How does a small protein hold on to a surface where greasy side chains lie among charges and backbone groups that need hydrogen bonds? That is the problem at this site on a peptidoglycan-associated protein from a Deltaproteobacteria bacterium, where a helix, a neighboring strand and nearby loops face an 84-residue minibinder. All structures here are computed models, so every binding outcome is a prediction, not a measurement.

Target sequence: MKQEPSETVVQAPTGPEPVAPPTVKEPIKATPLEKKGPDAAKAAEEERRKREEEAKRKAEELARRRAEEAKRAEEARRKAEEERRRAEEERRKAEAARKIEQSLVTKKEPGIEGEVKETPLLRDIHFDFDKYNIRPADGEILRENAAVLKTIFQRDPNAKVQIEGHCDERGTAEYNLALGERRAQSAKQFLISLGLPADRITTISYGEDKPLDPRHNEEAWAKNRRAHFIILPK

Starting binder: DPYEEMKKKIKEAIKSGEVSKRAFRILADMFVGDEFIPRSEASKEDFENFKKIMKVIREPFKLRRKDPEKFREELKKIKKELLG

Predicted starting complex, target first:
């Protein structure tokens, strides 16, 4: 008294709906329409046609309303996704700004009133002997520095950066003052080409007067031929 | 005005023959010009005259440290006025 196999066989989902239609003997229209005559049959057909037209209009209205709802839902979804993207971007900008702030080192710079700030996130670029052109590898460093500077300038509308130009000891002090200026200007122009505001960037040359490495060999001289970045006091 | 003093000292040094216009052009071009003469192309005499100009303007040249952008602007004006 357990098994209900007939339910499986009955299968409300058993769609073996036969092709054997009940087309046989029941003339659907014959009984009521023929007794009423040809005027009644014509009226019944006209009524059927009106119902089909009304059903078609209602279907089109529903389809149009659903298309509008789908369009509004898609627009709302797009707006929500855009809002999420903006919020994520703002979080990333805040994280970058915190990283820069945590990396800042304050120091006293001779000849400047107040304290300057430095960060390893603003990397030195280097130059070949007697050159002031930006080498390709140093161009990549400047692109990274530009992203850091954009963050600094966005967080502090009064922030200014100074690019220090430096040389090795070879040559005269006067020549190296001018070469250092050209090096700093080359770096500045490169940053301006990346969209940084010119009025936030200044340059100075120290020539040979501030070596990173005072030794008298090519290893030291290569380190000294550089542009260095500082953030000016307010 | 210290920049007028700088211009006057340069004018006097040129007029007296202590420093040539060529030497001043080399100095000005190295700091603010469109051309830079590499060490291999400038003569030793040019660099000696360069040192002489720097000695003449030593005090005004210190203004560079206080306002480097203004120093460059004023030196450009002096270059244009004295050299065309």
């Amino acid at each position: 008294m357990k098994q209900e196999p007939s339910e499986t066989v009955v299968q409300a989902p058993t769609g073996p709906e036969p092709v054997a239609p009940p087309t046989v003997k029941e003339p659907i229209k014959a009984t009521p329409l023929e007794k009423k005559g040809p005027d009644a049959a014509k009226a019944a057909e006209e009524e059927r046609r009106k119902r089909e037209e009304e059903a078609k209009r209602k279907a089109e209205e529903l389809a149009r309303r659903r298309a509008e709802e789908a369009k509004r839902a898609e627009e709302a979804r797009r707006k929500a996704e855009e809002e999420r993207r903006r919020a994520e971007e703002e979080r990333r900008k805040a994280e970058a700004a915190r990283k820069i702030e945590q990396s800042l080192v304050t120091k006293k710079e001779p000849g400047i009133e107040g304290e300057v700030k430095e960060t390893p996130l603003l990397r030195d670029i280097h130059f070949d002997f007697d050159k002031y052109n930006i080498r390709p590898a140093d161009g990549e460093i400047l692109r990274e520095n530009a992203a850091v500077l954009k963050t600094i300038f966005q967080r502090d509308p009064n922030a200014k950066v100074q690019i220090e130009g430096h040389c090795d000891e070879r040559g005269t002090a006067e020549y190296n003052l001018a070469l250092g200026e050209r090096r700093a200007q080359s770096a500045k122009q490169f940053l301006i080409s990346l969209g940084l505001p010119a009025d936030r960037i200044t340059t100075i040359s120290y020539g040979e007067d501030k070596p990173l490495d005072p030794r008298h060999n090519e290893e030291a001289w290569a380190k000294n031929r550089r542009a260095h970045f500082i953030i000016l006091p307010k | 005005d210290p920049y007028e003093e700088m211009k006057k000292k340069i004018k006097e040094a040129i007029k007296s023959g202590e420093v040539s216009k060529r030497a001043f052009r080399i100095l000005a071009d190295m700091f603010v010009g469109d051309e830079f003469i590499p060490r291999s192309e400038a003569s030793k005499e040019d660099f000696e005259n360069f040192k002489k100009i720097m000695k003449v303007i030593r005090e005004p040249f210190k203004l560079r440290r206080k306002d480097p952008e203004k120093f460059r602007e004023e030196l450009k004006k002096i270059k244009k006025e004295l050299l065309g």

## Candidate 1: R64T

Problem: Binder Arg64 rests on target Ile204 and hydrogen-bonds to the backbone of Ser205. What does R64T do?

Solution: Predicted binding is weaker, so arginine stays. No reliable pose emerges, but threonine may be too short to reach the strand.

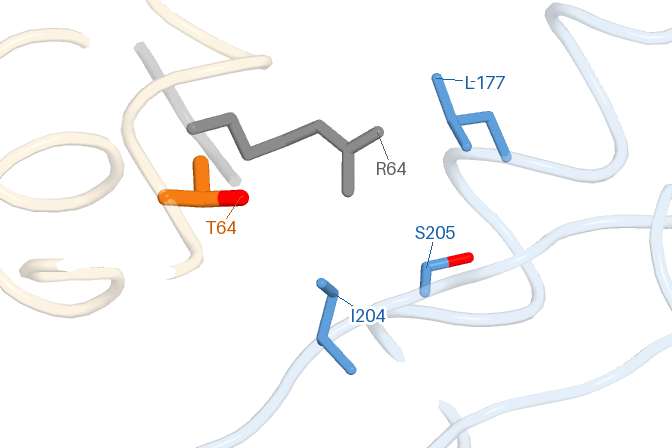
R64T beside target Leu177, Ile204 and Ser205, with the old side chain gray, the new one orange and target residues blue. The close-ups each come from a single predicted structure, whose polar contacts are dashed; the description keeps to bonds found in a majority of the models.

## Candidate 2: G33D and E35K

Problem: The backbones of binder loop residues Gly33 and Glu35 hydrogen-bond to target Arg182. How do G33D and E35K fare together?

Solution: The candidate is predicted to bind far worse and is dropped. Its placement is uncertain. Losing glycine could strain the loop, or lysine could repel Arg182.

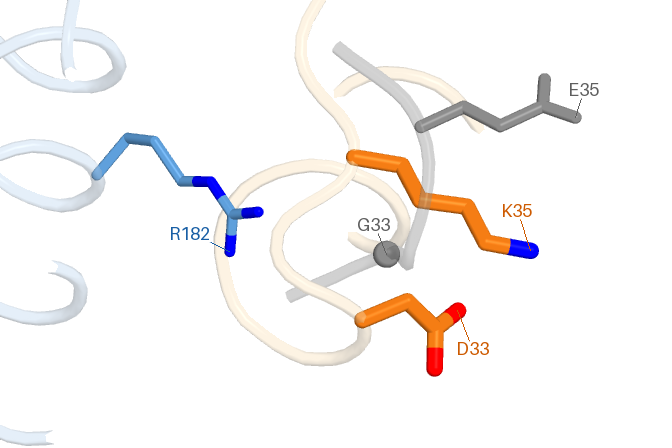
G33D and E35K with target Arg182.

## Candidate 3: M30H and R39M

Problem: Binder Met30 touches target Tyr175, Ala178 and Arg182. Binder Arg39 salt-bridges to target Asp130 and contacts Phe129, Arg170 and Tyr175. What follows from M30H with R39M?

Solution: Predicted binding is about the same, and neither change is kept. His30 retains the Ala178 and Arg182 contacts. Met39 keeps backbone bonds to Asp130 and Tyr175, and binder Ser40 adds one to Asp130, perhaps offsetting the lost salt bridge.

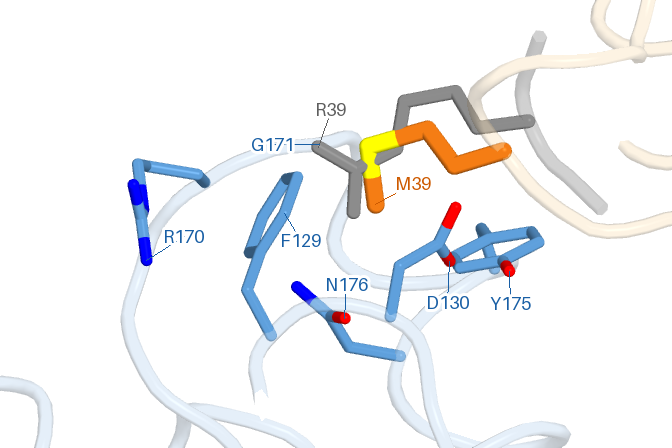
R39M near target Asp130, Arg170 and Tyr175.

## Candidate 4: G33D and D46E

Problem: Binder Gly33 bonds to target Arg182, while binder Asp46 has no lasting target contact. What happens when G33D is paired with D46E?

Solution: Much weaker predicted binding rules the pair out. The model cannot place the binder confidently. Suspicion falls on G33D, shared with candidate 2, though it is never tested alone.

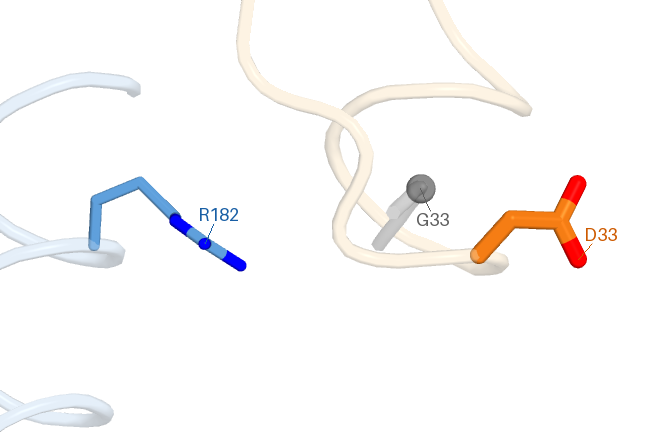
G33D with target Arg182.

## Candidate 5: F47I and E69S

Problem: Binder Phe47 lies against target Tyr175, and binder Glu69 salt-bridges to target Lys188. What comes of F47I with E69S?

Solution: This candidate is predicted to bind worse and is set aside. Ile47 and Ser69 only graze target Thr172 and Thr202, respectively. Losing either the ring or the charge could be responsible.

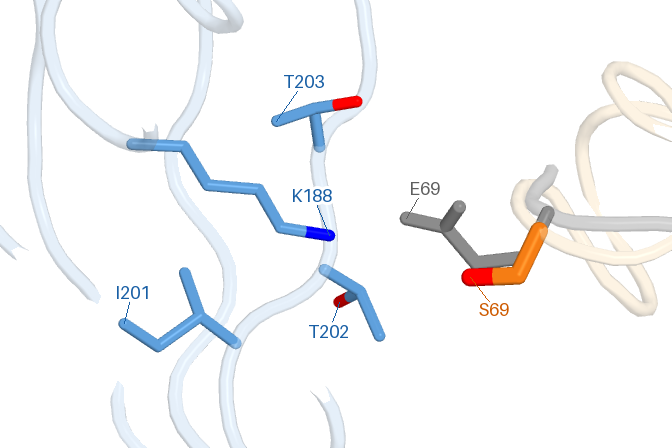
E69S near target Lys188, Thr202 and Thr203.

## Candidate 6: R65F

Problem: In the binder's third helix, Arg65 hydrogen-bonds to the backbone of target Pro110 and to Tyr206, which it also leans on. How does R65F compare?

Solution: Predicted binding is stronger, and R65F enters the working design. Phe65 sits against target Ile204 and Tyr206. Covering these nonpolar surfaces probably repays the lost hydrogen bonds.

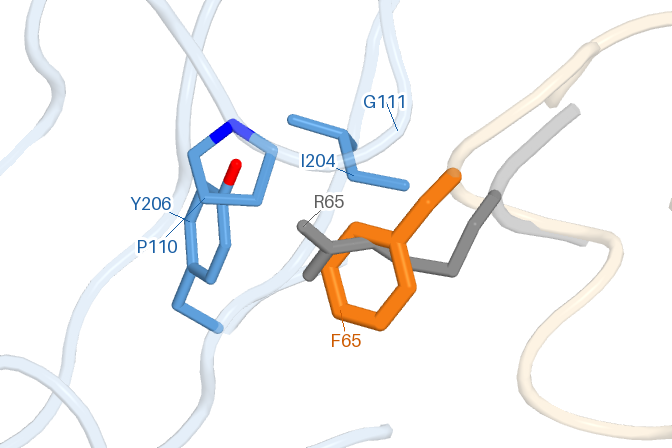
R65F among target Pro110, Gly111, Ile204 and Tyr206.

## Candidate 7: E69H

Problem: Glu69, in the binder's fourth helix, pairs with target Lys188. What does E69H do alone?

Solution: The binder is predicted to bind worse, so glutamate remains. His69 finds no steady partner, and binder Arg72 loses its hydrogen bond to target Thr203. Glutamate may help seat this helix against the strand.

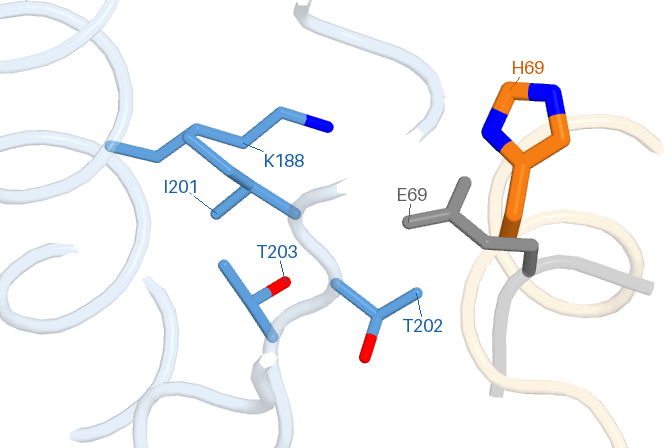
E69H near target Lys188, Thr202 and Thr203.

## Candidate 8: M30A and M54F

Problem: Binder Met30 presses on target Tyr175 and Ala178 and bonds to Arg182, while binder Met54 touches target Glu174. What is the effect of M30A with M54F?

Solution: Stronger predicted binding carries both changes forward. Ala30 touches only Ala178, and Phe54 reaches target Leu177 as well as Glu174. The binder may fit the target helix more snugly, but neither change can be credited separately.

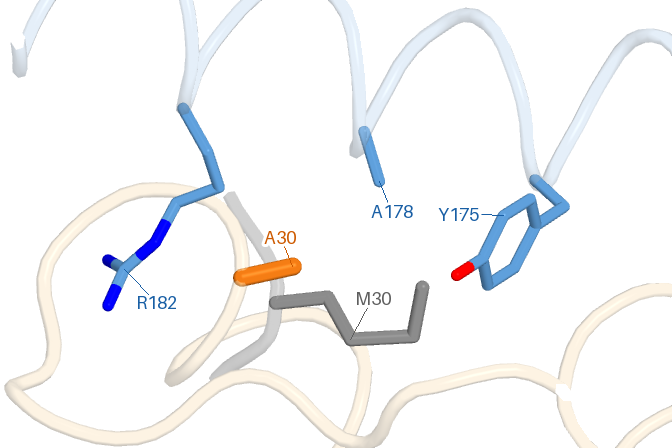
M30A beside target Tyr175, Ala178 and Arg182.

## Candidate 9: R39P and R72K

Problem: Binder Arg39 pairs with target Asp130 and touches Phe129, Arg170 and Tyr175. Binder Arg72 pairs with target Glu181 and bonds to Thr203. What about R39P plus R72K?

Solution: This candidate is predicted to bind better and becomes the working design. Pro39 rests on Asp130 and Tyr175. Lys72 keeps arginine's interactions and adds a bond to the Thr203 backbone. That bond, a stiffer loop, or both could explain the gain.

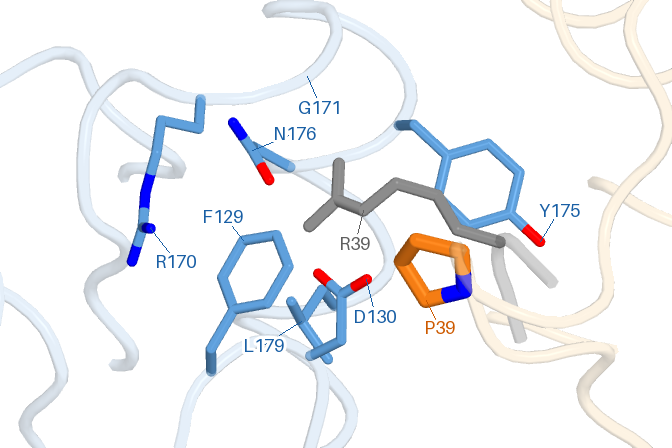
R39P near target Phe129, Asp130, Arg170 and Tyr175.

## Candidate 10: F65N

Problem: Binder Phe65 covers target Ile204 and Tyr206. What happens when F65N puts a small amide there?

Solution: Predicted binding weakens, and phenylalanine stays. Asn65 merely brushes target Gly111, Ile112 and Ile204, suggesting that this patch rewards a broad nonpolar face.

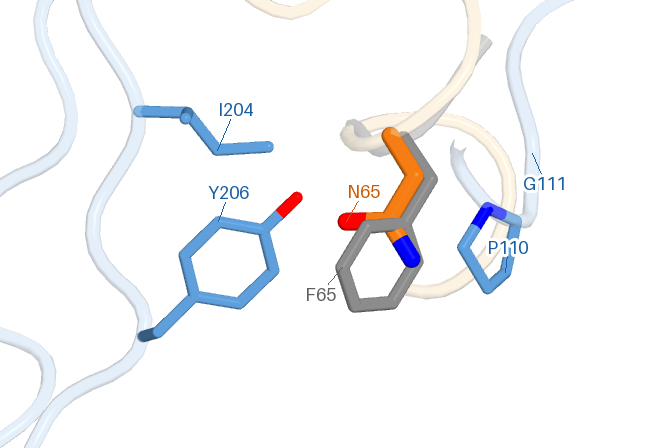
F65N among target Pro110, Gly111, Ile204 and Tyr206.

## Candidate 11: A30Y

Problem: Ala30, in the binder's second helix, now bonds through its backbone to target Arg182. How does A30Y fare?

Solution: It is predicted to bind far worse, so alanine is retained. Tyr30 keeps the bond and touches target Tyr175 and Ala178, but binder Ala42 and Phe50 lose their respective contacts with them. Tyrosine, larger than methionine or histidine, may crowd its neighbors.

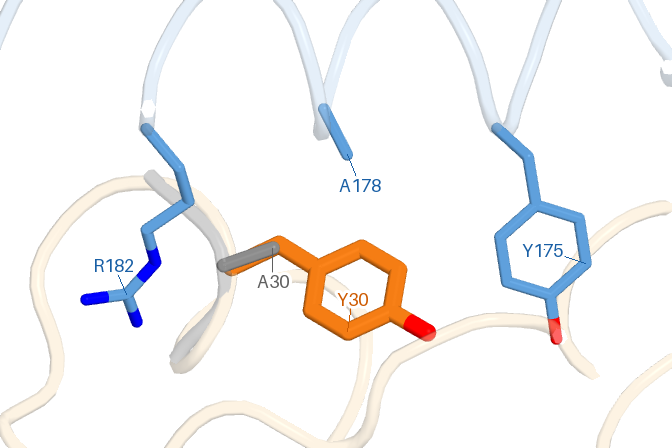
A30Y beside target Tyr175, Ala178 and Arg182.

## Candidate 12: F47I and E69Q

Problem: Binder Phe47 meets target Tyr175, while binder Glu69 now touches target Thr202 and bonds to the Thr203 backbone. What do F47I and E69Q do together?

Solution: Predicted binding is weaker, and both are discarded. Ile47 skims target Thr172, and Gln69 makes no lasting contact. As in candidate 5, either loss could matter.

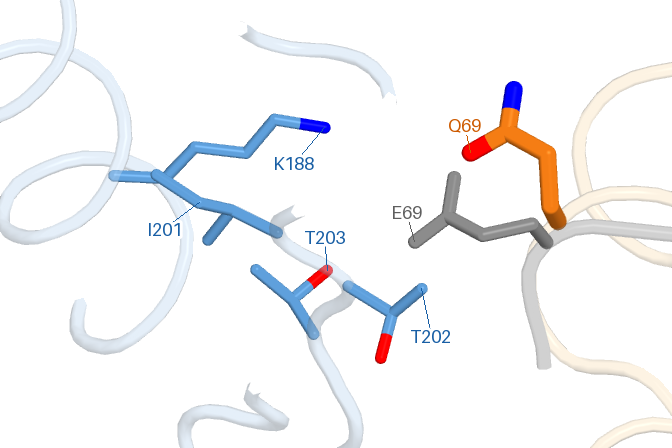
E69Q near target Lys188, Thr202 and Thr203.

## Candidate 13: F31R

Problem: Binder Phe31 lies across Leu177, Ala178 and Glu181 on the target helix. What does F31R bring?

Solution: Predicted binding is far weaker, so Phe31 stays. There is no trustworthy pose to inspect. Burying a charge against leucine and alanine probably costs more than pairing with Glu181 could return.

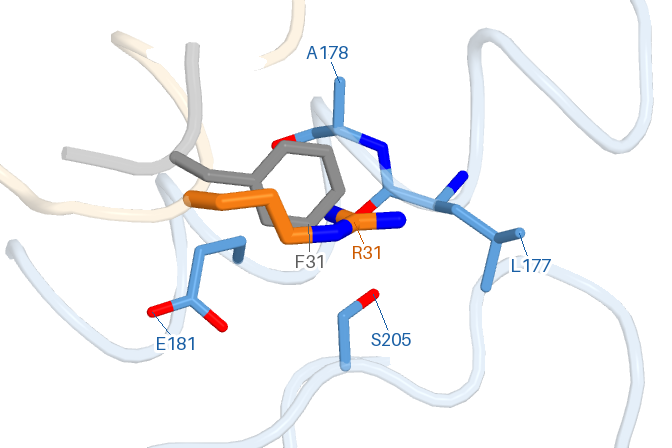
F31R laid onto the working design's pose, with target Leu177, Ala178, Glu181 and Ser205.

## Candidate 14: P68T

Problem: Pro68, in the binder's fourth helix, currently rests on target Ile204. How does P68T compare?

Solution: The candidate is predicted to bind much worse, and proline remains. Thr68 touches target Thr203 and bonds to its backbone, while binder Glu69 and Lys72 lose their bonds to that backbone. Proline may hold the helix where those neighbors can reach.

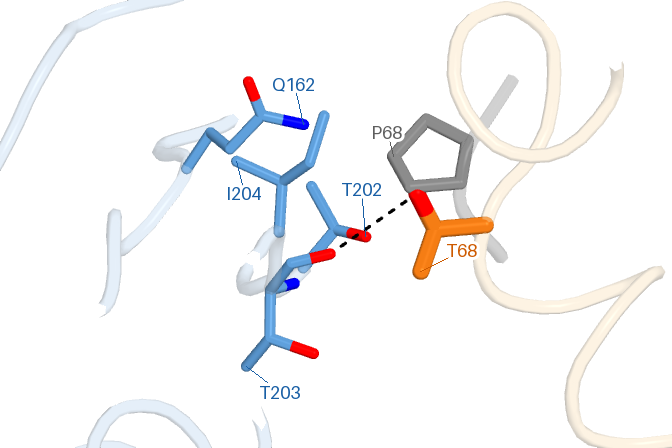
P68T beside target Gln162, Thr202, Thr203 and Ile204.

## Candidate 15: F31K

Problem: F31K puts a flexible amine where binder Phe31 meets target Leu177, Ala178 and Glu181. What is the result?

Solution: Far weaker predicted binding leaves the working design as it is. The binder's position is again unresolved. Lysine and arginine together suggest that this spot suits a nonpolar ring much more than a positive charge.

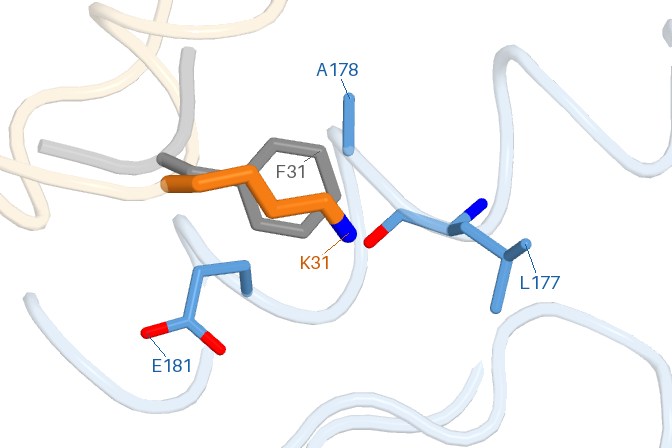
F31K laid onto the working design's pose, with target Leu177, Ala178 and Glu181.

## Candidate 16: A42V

Problem: Binder loop residue Ala42 touches target Tyr175. What does A42V do?

Solution: The binder is predicted to bind better, and the change is kept. Val42 holds the Tyr175 contact and binder Ala30 gains one, although binder Ser40 and Phe50 let go of target Asp130 and Ala178, respectively. Valine plausibly fills the space around the ring more completely.

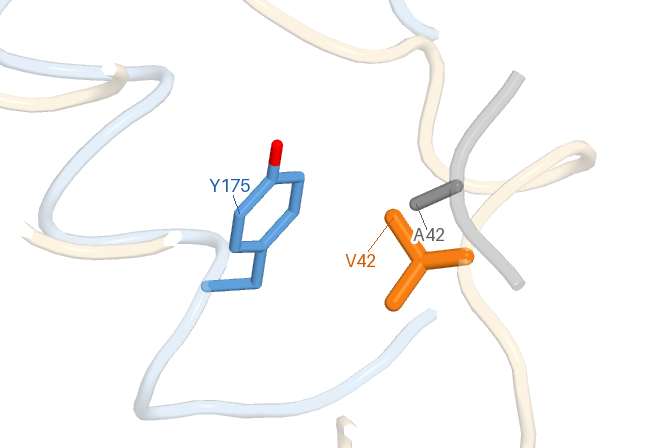
A42V with target Tyr175.

## What this target wants

The best design overall combines M30A, R39P, A42V, M54F, R65F and R72K. It has a confidently modeled interface and is predicted to bind far better than the start.

Final binder: DPYEEMKKKIKEAIKSGEVSKRAFRILADAFVGDEFIPPSEVSKEDFENFKKIFKVIREPFKLRFKDPEKFKEELKKIKKELLG

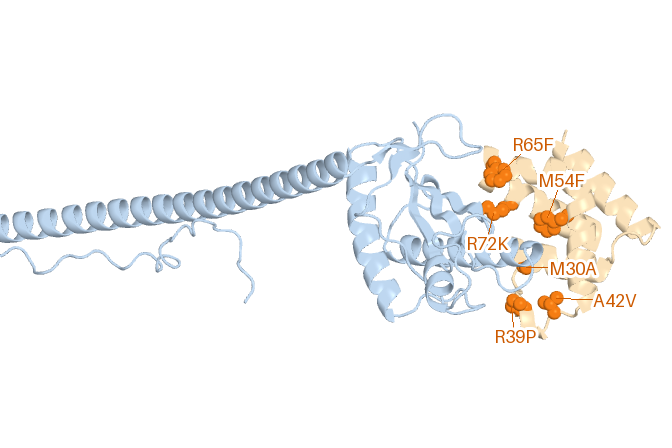
The whole final complex, with the target pale blue, the binder pale orange and side chains that differ from the start as orange spheres.

Along the target helix, the predictions favor nonpolar cover, most clearly binder Phe31 over target Leu177 and Ala178. Binder Phe54 also reaches Leu177, while binder Ala30, Phe36, Pro39, Val42 and Phe47 surround target Tyr175. Backbone groups of binder Asp29, Ala30, Gly33 and Glu35 hold target Arg182. A salt bridge from binder position 39 appears dispensable.

Along the target strand, they favor a binder with arginine at 64, phenylalanine at 65, proline at 68 and glutamate at 69, while Lys72 supplies a positive partner for target Glu181.

In the binder, the predictions argue against a positive charge at 31, tyrosine at 30, small polar residues at 64, 65 or 68, and histidine at 69. Aspartate at 33 and isoleucine at 47 also look unfavorable, though both are seen only alongside other changes.